# Reshaping a nanobody against a tetratricopeptide repeat protein

How does a binder hold on to a surface that water already suits? This site, on a tetratricopeptide repeat protein from Streptomyces decoyicus, mixes charged side chains with small nonpolar patches. Covering a polar group strips away its water, a cost that new interactions must repay.

Target sequence: MAASSLDNGSTLSSRHQLGRFLAVAGHAEEALRELRDVISEQEQLHGPDHPRTFDTCYDHACVTGVVCHPRQSRPLLLALERDCRRVLGDEHAQTVRVRERLAAGERPWNASGDE

Starting nanobody: QVQLVESGGGLVQAGDSLRLSCAASGRTFSILTMAWFRQAPGKEREFVAAISWLSGSTYYADSVRGRFTISKDNAKNTVNLRMNSLKSEDTAIYYCAASRAYISSSAGSRDYYDYWGQGTQVTVSS

This is the structural model for those sequences.
């Protein structure tokens, strides 16, 4: 897929949702590629510490656990929880979500969660 | 399961430039952040620069900003550090580091990194 540098909030949000849909549909490797591309553009657009970047990283980390093994998603989630807590606060919904995913361990991730 | 090997260190004079390289091998698929740290004798290992493997976004310690440039070559699985306008206080062992975590503004913490190289000595004489 050709890289696109064109961005607006609606376009990146739609591509993020495509990544989630691909994961739900069982196309987990395609989902990872799409989510990775979205993260790359979000890092350039508003930085790695932005709530929307964190949101896409969360989905990417969870899908990594599906494709590979929950053991491989755990380092991603631990680092993400730390950064969410630092930037957004301990009780912020995004921080709590990551913490709860870590506590769930190997239980299956539900891609239909909050947006 | 990831090996990091630094090269390019040596003895140079103040004001000179030097280029360090770090080759990553093994199971490098999961690496998302790479960085350089340095350690002068008797000091703690300190952050120099980091780069996102996804976007190429870069972060620098204040002491090197504007003089050092971190870059990556995905095809060779390498990260490079070009050091310009070297000063005697840049003398240190330089370490390559890699992480399976997404880059963040806190990537200056040593605990952020899962894998470390053996280091390469840079000595800047006045």
């Amino acid at each position: 897929m050709a890289a696109s540098s064109l961005d607006n909030g609606s376009t990146l949000s739609s591509r993020h949702q495509l990544g989630r849909f691909l994961a739900v549909a069982g196309h987990a490797e395609e989902a990872l590629r799409e989510l990775r591309d979205v993260i790359s553009e979000q890092e350039q657009l508003h930085g790695p510490d932005h709530p929307r970047t964190f949101d896409t990283c969360y989905d990417h980390a969870c899908v990594t656990g599906v494709v590979c093994h929950p053991r491989q998603s755990r380092p991603l989630l631990l680092a993400l929880e730390r950064d969410c807590r630092r930037v957004l606060g301990d009780e912020h919904a995004q921080t709590v979500r990551v913490r709860e995913r870590l506590a769930a361990g190997e239980r299956p991730w539900n891609a239909s969660g909050d947006e | 399961q990831v090996q990091l090997v630094e090269s390019g260190g040596g003895l140079v004079q103040a004001g000179d430039s030097l280029r360090l390289s770090c080759a990553a091998s093994g199971r490098t698929f999961s690496i998302l952040t790479m960085a350089w740290f340095r350690q002068a004798p008797g000091k703690e290992r300190e952050f120099v620069a980091a780069i996102s493997w996804l976007s190429g976004s870069t972060y620098y310690a204040d002491s090197v900003r504007g003089r050092f440039t971190i870059s990556k070559d995905n095809a060779k699985n390498t990260v490079n550090l070009r050091m310009n306008s070297l000063k005697s206080e840049d003398t240190a062992i330089y370490y390559c580091a890699a992480s399976r975590a997404y880059i963040s503004s806190s990537a200056g913490s040593r605990d952020y990194y899962d894998y470390w190289g053996q280091g390469t000595q840079v000595t800047v004489s006045s």

All structures here are modeled, so every effect on binding is a prediction, not a measurement. Each step alters the parent sequence, meaning the best design so far. Numbering is sequential along each chain, and residues belong to the nanobody unless marked as the target's. CDR1, CDR2 and CDR3 are the nanobody's binding loops.

## Step 1: serines 55 and 57 to asparagine, arginine 100 to phenylalanine, tyrosine 102 to arginine

Predicted binding falls far behind the parent sequence, which stays. In CDR3, Tyr102 normally lies against target Cys57, His60 and Leu76, hydrogen bonding to that histidine and the backbone of target Cys57 and Ala61. Arginine may fit poorly there, but the variant has no reliable placement and any of the substitutions could be responsible.

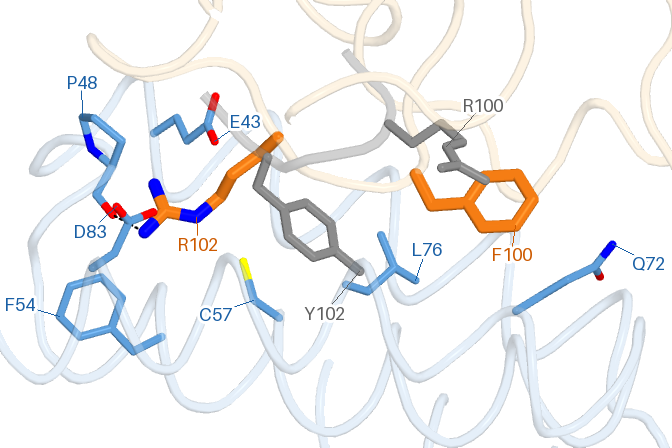
Tyrosine 102 to arginine and arginine 100 to phenylalanine (old side chains gray, new orange), with target residues including Cys57 and Leu76 in blue. In every panel, a dashed line is a polar contact in that particular model; the description keeps to bonds found in a majority of the models.

## Step 2: serine 57 to isoleucine, arginine 100 to glutamate

The computed result is far better, and this becomes the parent sequence. In CDR2, Ser57 only grazes target Glu43 and Gln44, whereas isoleucine rests against both and reaches target Pro48. Glu100 loosens the contact arginine had with target Pro75. Added nonpolar contact is a plausible explanation, though the charge reversal may also contribute.

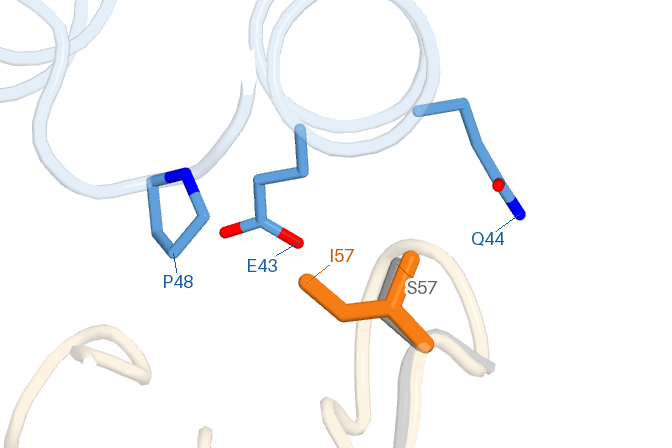
Serine 57 to isoleucine, with target Glu43, Gln44 and Pro48.

## Step 3: arginine 27 to proline, isoleucine 57 to alanine, serine 105 to proline, serine 106 to leucine

These substitutions are expected to weaken the complex greatly and are dropped. Ser105 hydrogen bonds to target Asp49 and Arg86, and Ser106 to that same arginine. No dependable complex emerges, but proline lacks both a hydroxyl and a backbone NH, and alanine shortens the reach of position 57.

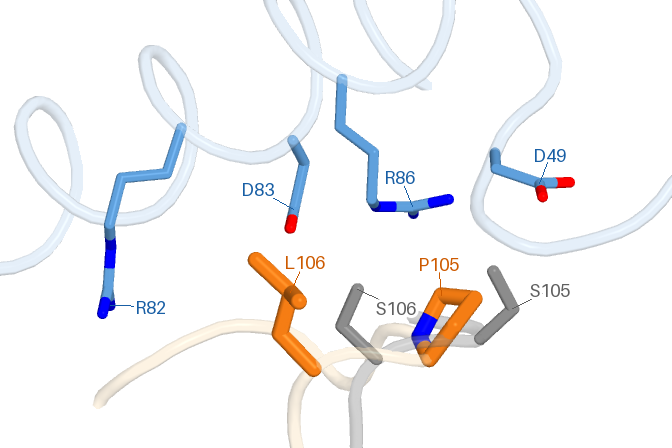
Serine 105 to proline and serine 106 to leucine, with target Asp49 and Arg86.

## Step 4: arginine 27 to glutamine, aspartate 111 to glycine

Modeled binding resembles that of the parent sequence, which is kept. Arg27 only brushes target Gln72, as Asp111 does target Arg82. Neither replacement holds a lasting contact, suggesting that these charges are dispensable.

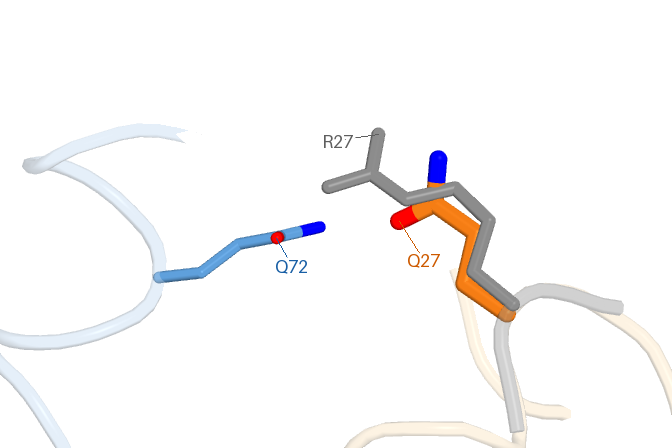
Arginine 27 to glutamine, with target Gln72.

## Step 5: phenylalanine 29 to serine, leucine 54 and alanine 101 to arginine, tyrosine 112 to methionine

Against the parent sequence, the prediction is far worse, so nothing carries forward. Leu54 nestles against target Arg36, Ile39 and Ser40, and Phe29 against target Gln72. Arginine at 54 could be repelled by target Arg36, although the variant's placement is too uncertain to tell.

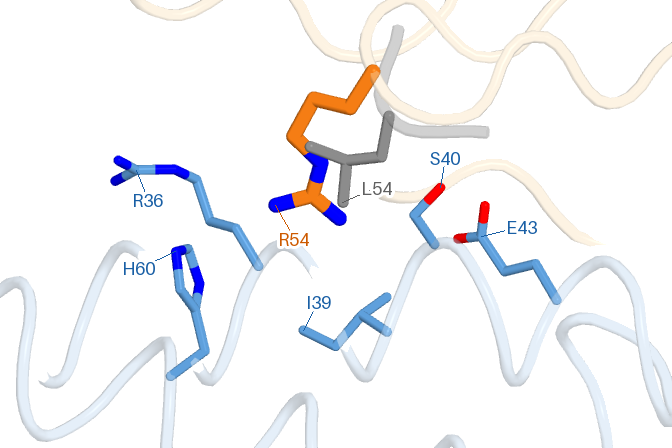
Leucine 54 to arginine, with target Arg36, Ile39 and Ser40.

## Step 6: isoleucine 57 to histidine, aspartate 111 to tryptophan

This pair is expected to weaken the complex and is discarded. His57 still meets target Pro48 and gains a hydrogen bond to the backbone of target Glu43, but loses isoleucine's packing against target Glu43 and Gln44. Trp111 finds no stable partner. The new bond may not repay the lost fit.

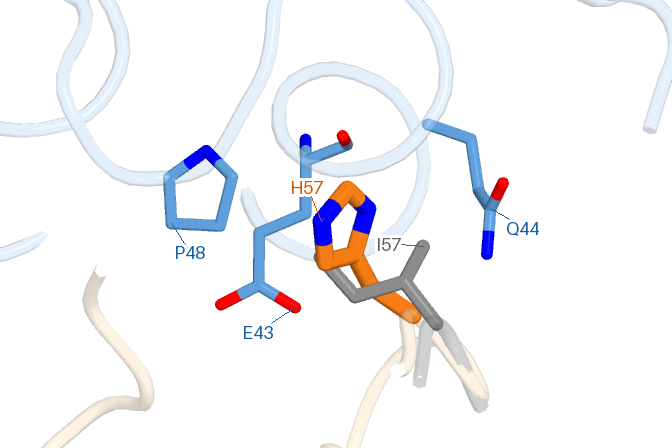
Isoleucine 57 to histidine, with target Glu43, Gln44 and Pro48.

## Step 7: serine 105 to glycine, serine 106 to asparagine

Predicted binding is about level, and the parent sequence stands. Gly105 keeps the backbone hydrogen bond to target Asp49, while Asn106 leans on target Arg86. The serines' side-chain hydrogen bonds vanish at little apparent cost, perhaps because water serves those charged partners equally well.

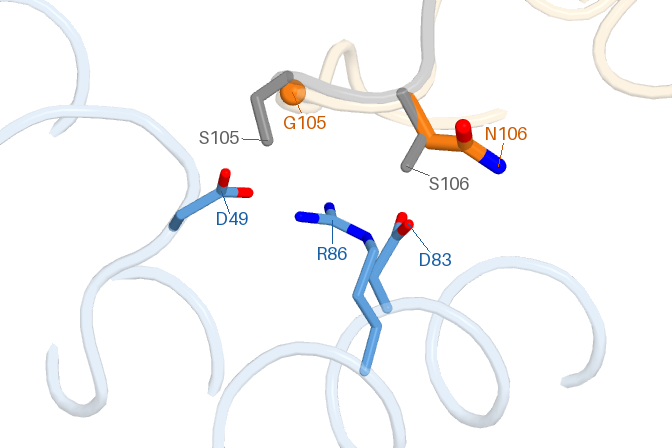
Serine 105 to glycine and serine 106 to asparagine, with target Asp49 and Arg86.

## Step 8: serine 52 to glutamate, serine 55 to phenylalanine

The computed outcome is far worse, and the pair is rejected. Both serines hydrogen bond to target Glu43. The variant cannot be placed with confidence, plausibly because it offers that carboxylate a like charge and a bulky ring in place of hydroxyls.

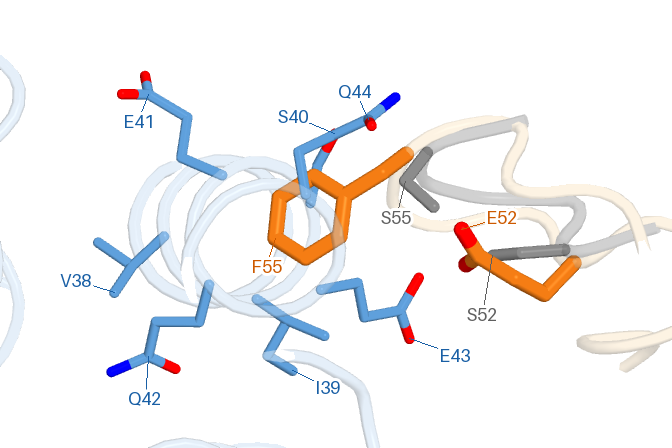
Serine 52 to glutamate and serine 55 to phenylalanine, overlaid on the parent's pose near target Ser40, Glu43 and Gln44.

## Step 9: leucine 54 to aspartate, isoleucine 103 to asparagine, serine 104 to leucine, serine 105 to threonine

A much weaker complex is expected, so the parent sequence remains. Polar groups replace Leu54 beside target Ile39 and Ile103 beside target Pro48, while leucine cannot reproduce Ser104's hydrogen bond to target Asp83. Without a trustworthy structure, these remain possible causes.

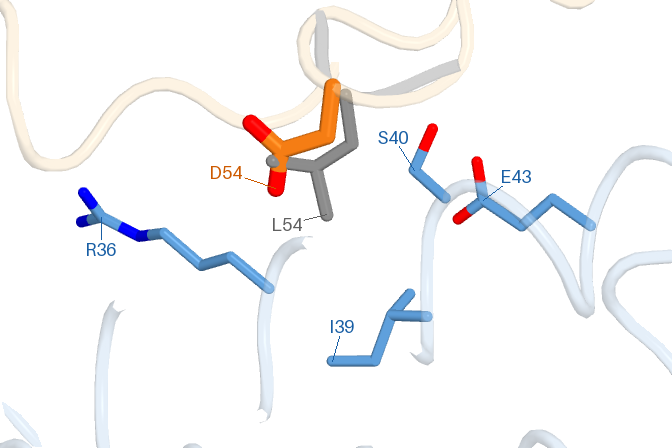
Leucine 54 to aspartate, overlaid on the parent's pose near target Arg36, Ile39 and Ser40.

## Step 10: arginine 27 to glutamine, isoleucine 57 to valine, alanine 101 to isoleucine, aspartate 114 to serine

Predicted binding surpasses that of the parent sequence, and all four substitutions carry forward. Val57 preserves the packing against target Glu43, Gln44 and Pro48. Ile101 settles against target Ala79, which alanine scarcely reaches, while Gln27 and Ser114 make no persistent contact. The added packing may help, but no substitution is tested alone.

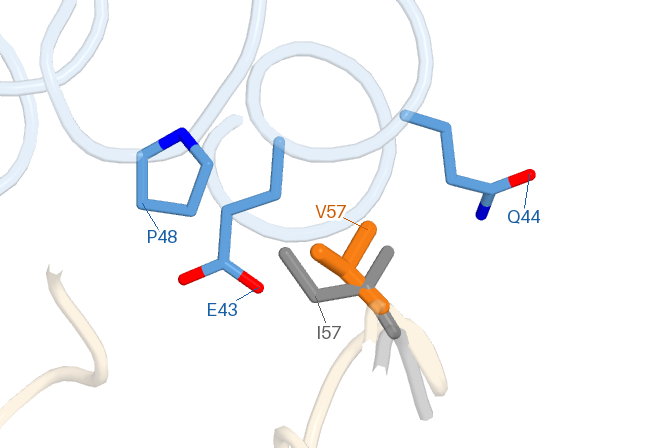
Isoleucine 57 to valine, with target Glu43, Gln44 and Pro48.

## Step 11: serine 55 to threonine, tyrosine 59 to tryptophan

Against the new parent sequence, the prediction is far worse, and neither is kept. Ser55 fits against target Ser40, Glu43 and Gln44, and Tyr59 against target Pro48. Both replacements are chemically conservative but larger, so crowding may explain why no convincing complex forms.

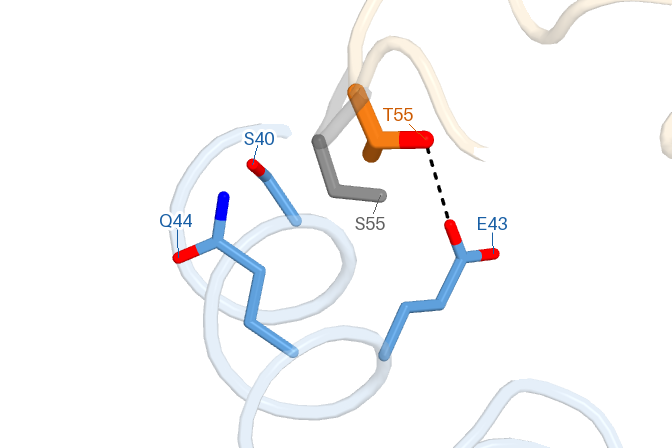
Serine 55 to threonine, with target Ser40, Glu43 and Gln44.

## Step 12: serine 55 to arginine, serine 104 to glutamine, serine 106 to threonine, tyrosine 112 to isoleucine

This set is expected to weaken binding sharply and is dropped. The nanobody docks differently: Arg55 leaves target Glu43 for salt bridges with target Asp49 and Asp83, close to the like charge of target Arg86. Positions 104 and 106 lose their hydrogen bonds. The new salt bridges apparently cannot compensate for the original arrangement.

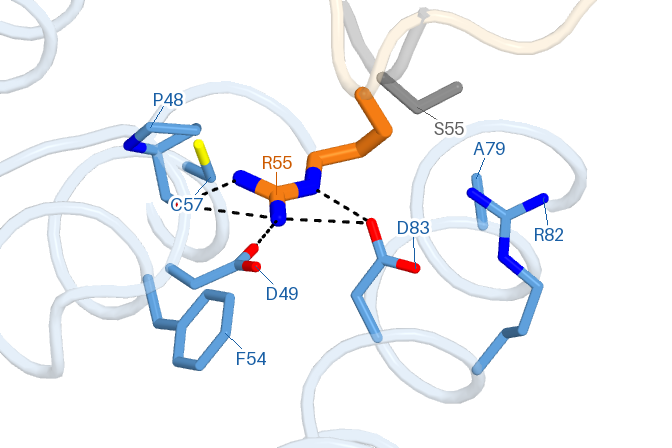
Serine 55 to arginine, with the old binder overlaid on the new pose near target Asp49 and Asp83.

## Step 13: valine 57 to isoleucine, isoleucine 101 to tryptophan, isoleucine 103 to phenylalanine, tyrosine 112 to aspartate

Modeled binding trails far behind, leaving the parent sequence in place. Isoleucine has already served at 57, so suspicion falls on the rings replacing Ile101 and Ile103 beside target Ala79 and Pro48, or on the new charge at 112. The docking is too uncertain to decide.

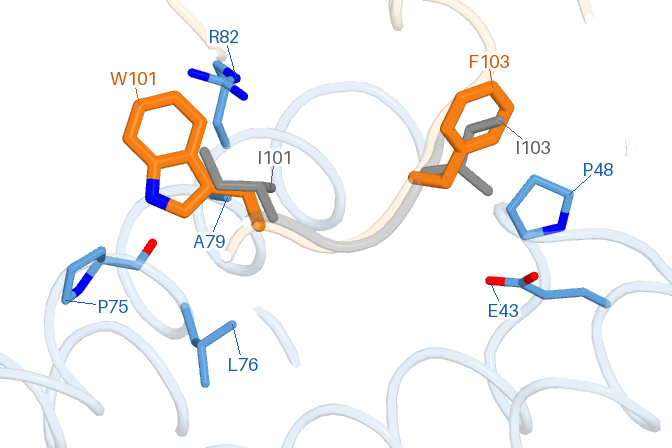
Isoleucine 101 to tryptophan and isoleucine 103 to phenylalanine, with target Pro48 and Ala79.

## Step 14: leucine 32 to phenylalanine, serine 105 to arginine

The computed result is far worse, and both are discarded. Leu32 only skims target Leu76, while Ser105 links target Asp49 and Arg86. A long cation could crowd that junction and repel the target's arginine, though no reliable structure confirms this.

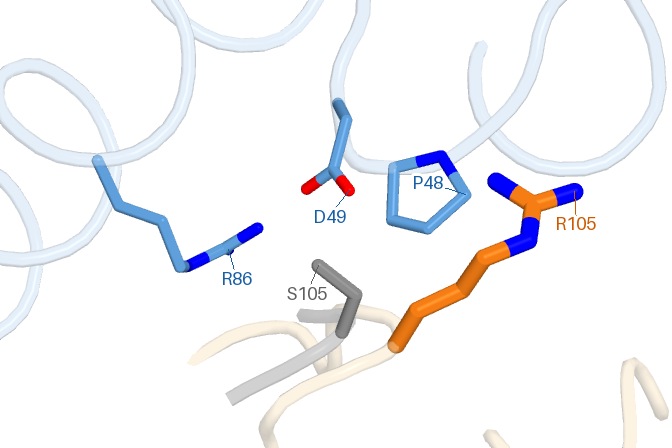
Serine 105 to arginine, with target Asp49 and Arg86.

## Step 15: serine 52 to threonine, serine 106 to tyrosine

The complex is expected to be much weaker, so the serines stay. They hydrogen bond to target Glu43 and Arg86, respectively. Both replacements retain a hydroxyl, yet the variant finds no clear placement, suggesting a problem of size or shape.

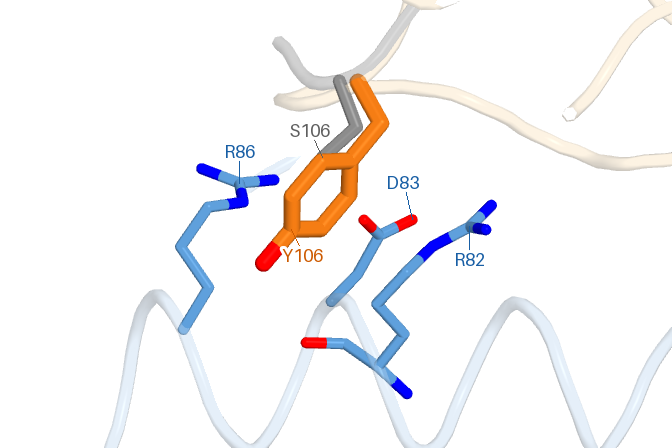
Serine 106 to tyrosine, overlaid on the parent's pose near target Arg82, Asp83 and Arg86.

## Step 16: isoleucine 101 to alanine, tyrosine 112 to phenylalanine

Predicted binding resembles that of the parent sequence, which is retained. Ala101 gives up close contact with target Ala79, and Phe112 just brushes target Asp83. Unless phenylalanine compensates, Ile101 matters less than its packing suggests.

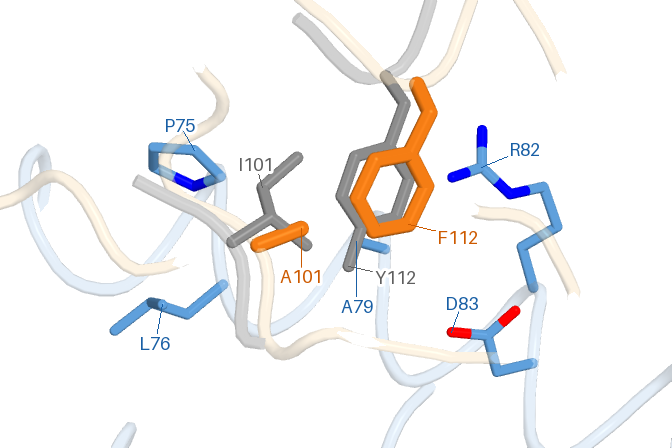
Isoleucine 101 to alanine and tyrosine 112 to phenylalanine, with target Ala79 and Asp83.

## Step 17: leucine 54 to glutamate, tyrosine 102 to arginine, serine 104 to glycine, serine 105 to valine

The prediction is far worse, and the set is rejected. Charges replace Leu54 beside target Ile39 and Tyr102 beside target His60, and hydroxyls facing target Asp83 and Asp49 disappear. Disturbing both loops may be why no credible docking emerges.

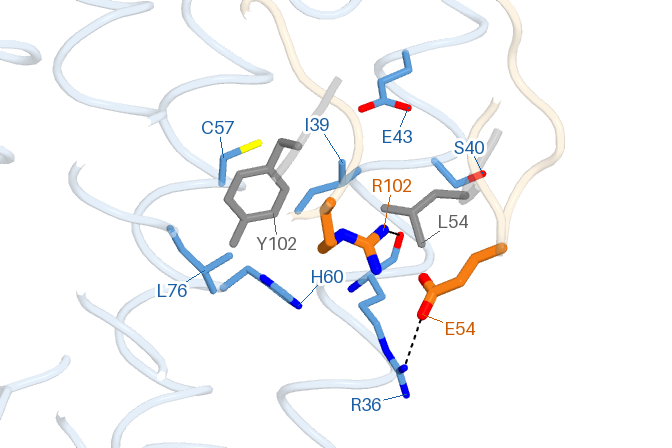
Leucine 54 to glutamate and tyrosine 102 to arginine, with target Ile39 and His60.

## Step 18: valine 57 to serine, isoleucine 101 and aspartate 111 to glycine, serine 114 to aspartate

These substitutions are expected to weaken the complex greatly and are not kept. Ser57 and Gly101 retain only glancing contacts, Leu54 loses target Ser40, and Ser55 loses target Gln44. New packing by Phe29, Leu32 and Glu100 on target Gln72, Leu76 and Pro75 apparently fails to compensate. This fits a role for Val57 in seating CDR2, though the glycines may also loosen CDR3.

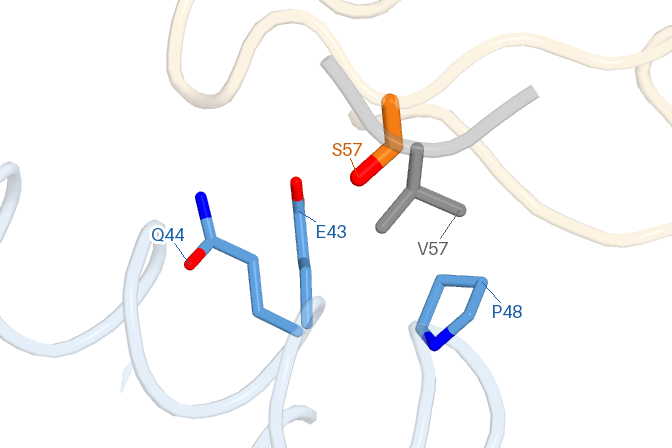
Valine 57 to serine, with target Glu43, Gln44 and Pro48.

## What this target wants

The best design comes from step 10 and is predicted to bind far better than the start. It carries Gln27, Val57, Glu100, Ile101 and Ser114.

Final sequence: QVQLVESGGGLVQAGDSLRLSCAASGQTFSILTMAWFRQAPGKEREFVAAISWLSGVTYYADSVRGRFTISKDNAKNTVNLRMNSLKSEDTAIYYCAASEIYISSSAGSRDYYSYWGQGTQVTVSS

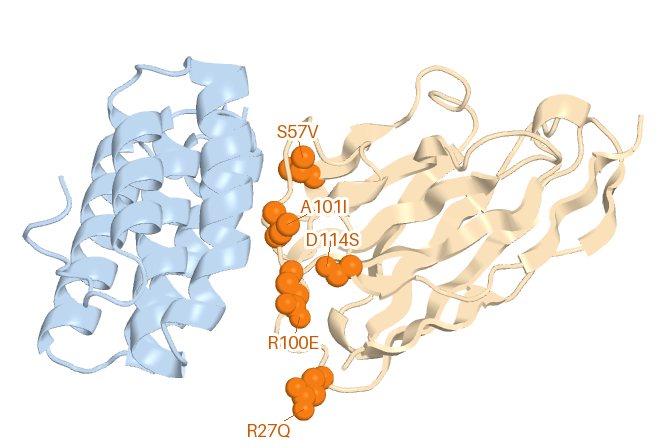
The final complex, with the target pale blue, the binder pale orange and side chains that differ from the start as orange spheres.

In CDR2, the predictions favor small hydroxyl side chains at 52 and 55 for target Glu43, leucine at 54 against target Ile39, and valine or isoleucine at 57. That branched residue joins Tyr59 and CDR3's Ile103 around target Pro48.

In CDR3, they favor keeping Tyr102 against target His60, Ser104 beside target Asp83, and serine or glycine at 105, whose backbone bonds to target Asp49. Position 106 accepts serine or asparagine, and 101 isoleucine or alanine.

Because substitutions come in groups, these preferences are inferences. Taken together, the predictions argue against charge at 54 or 102, extra bulk at 52, 55, 104 or 105, and large rings at 101, 103 or 106.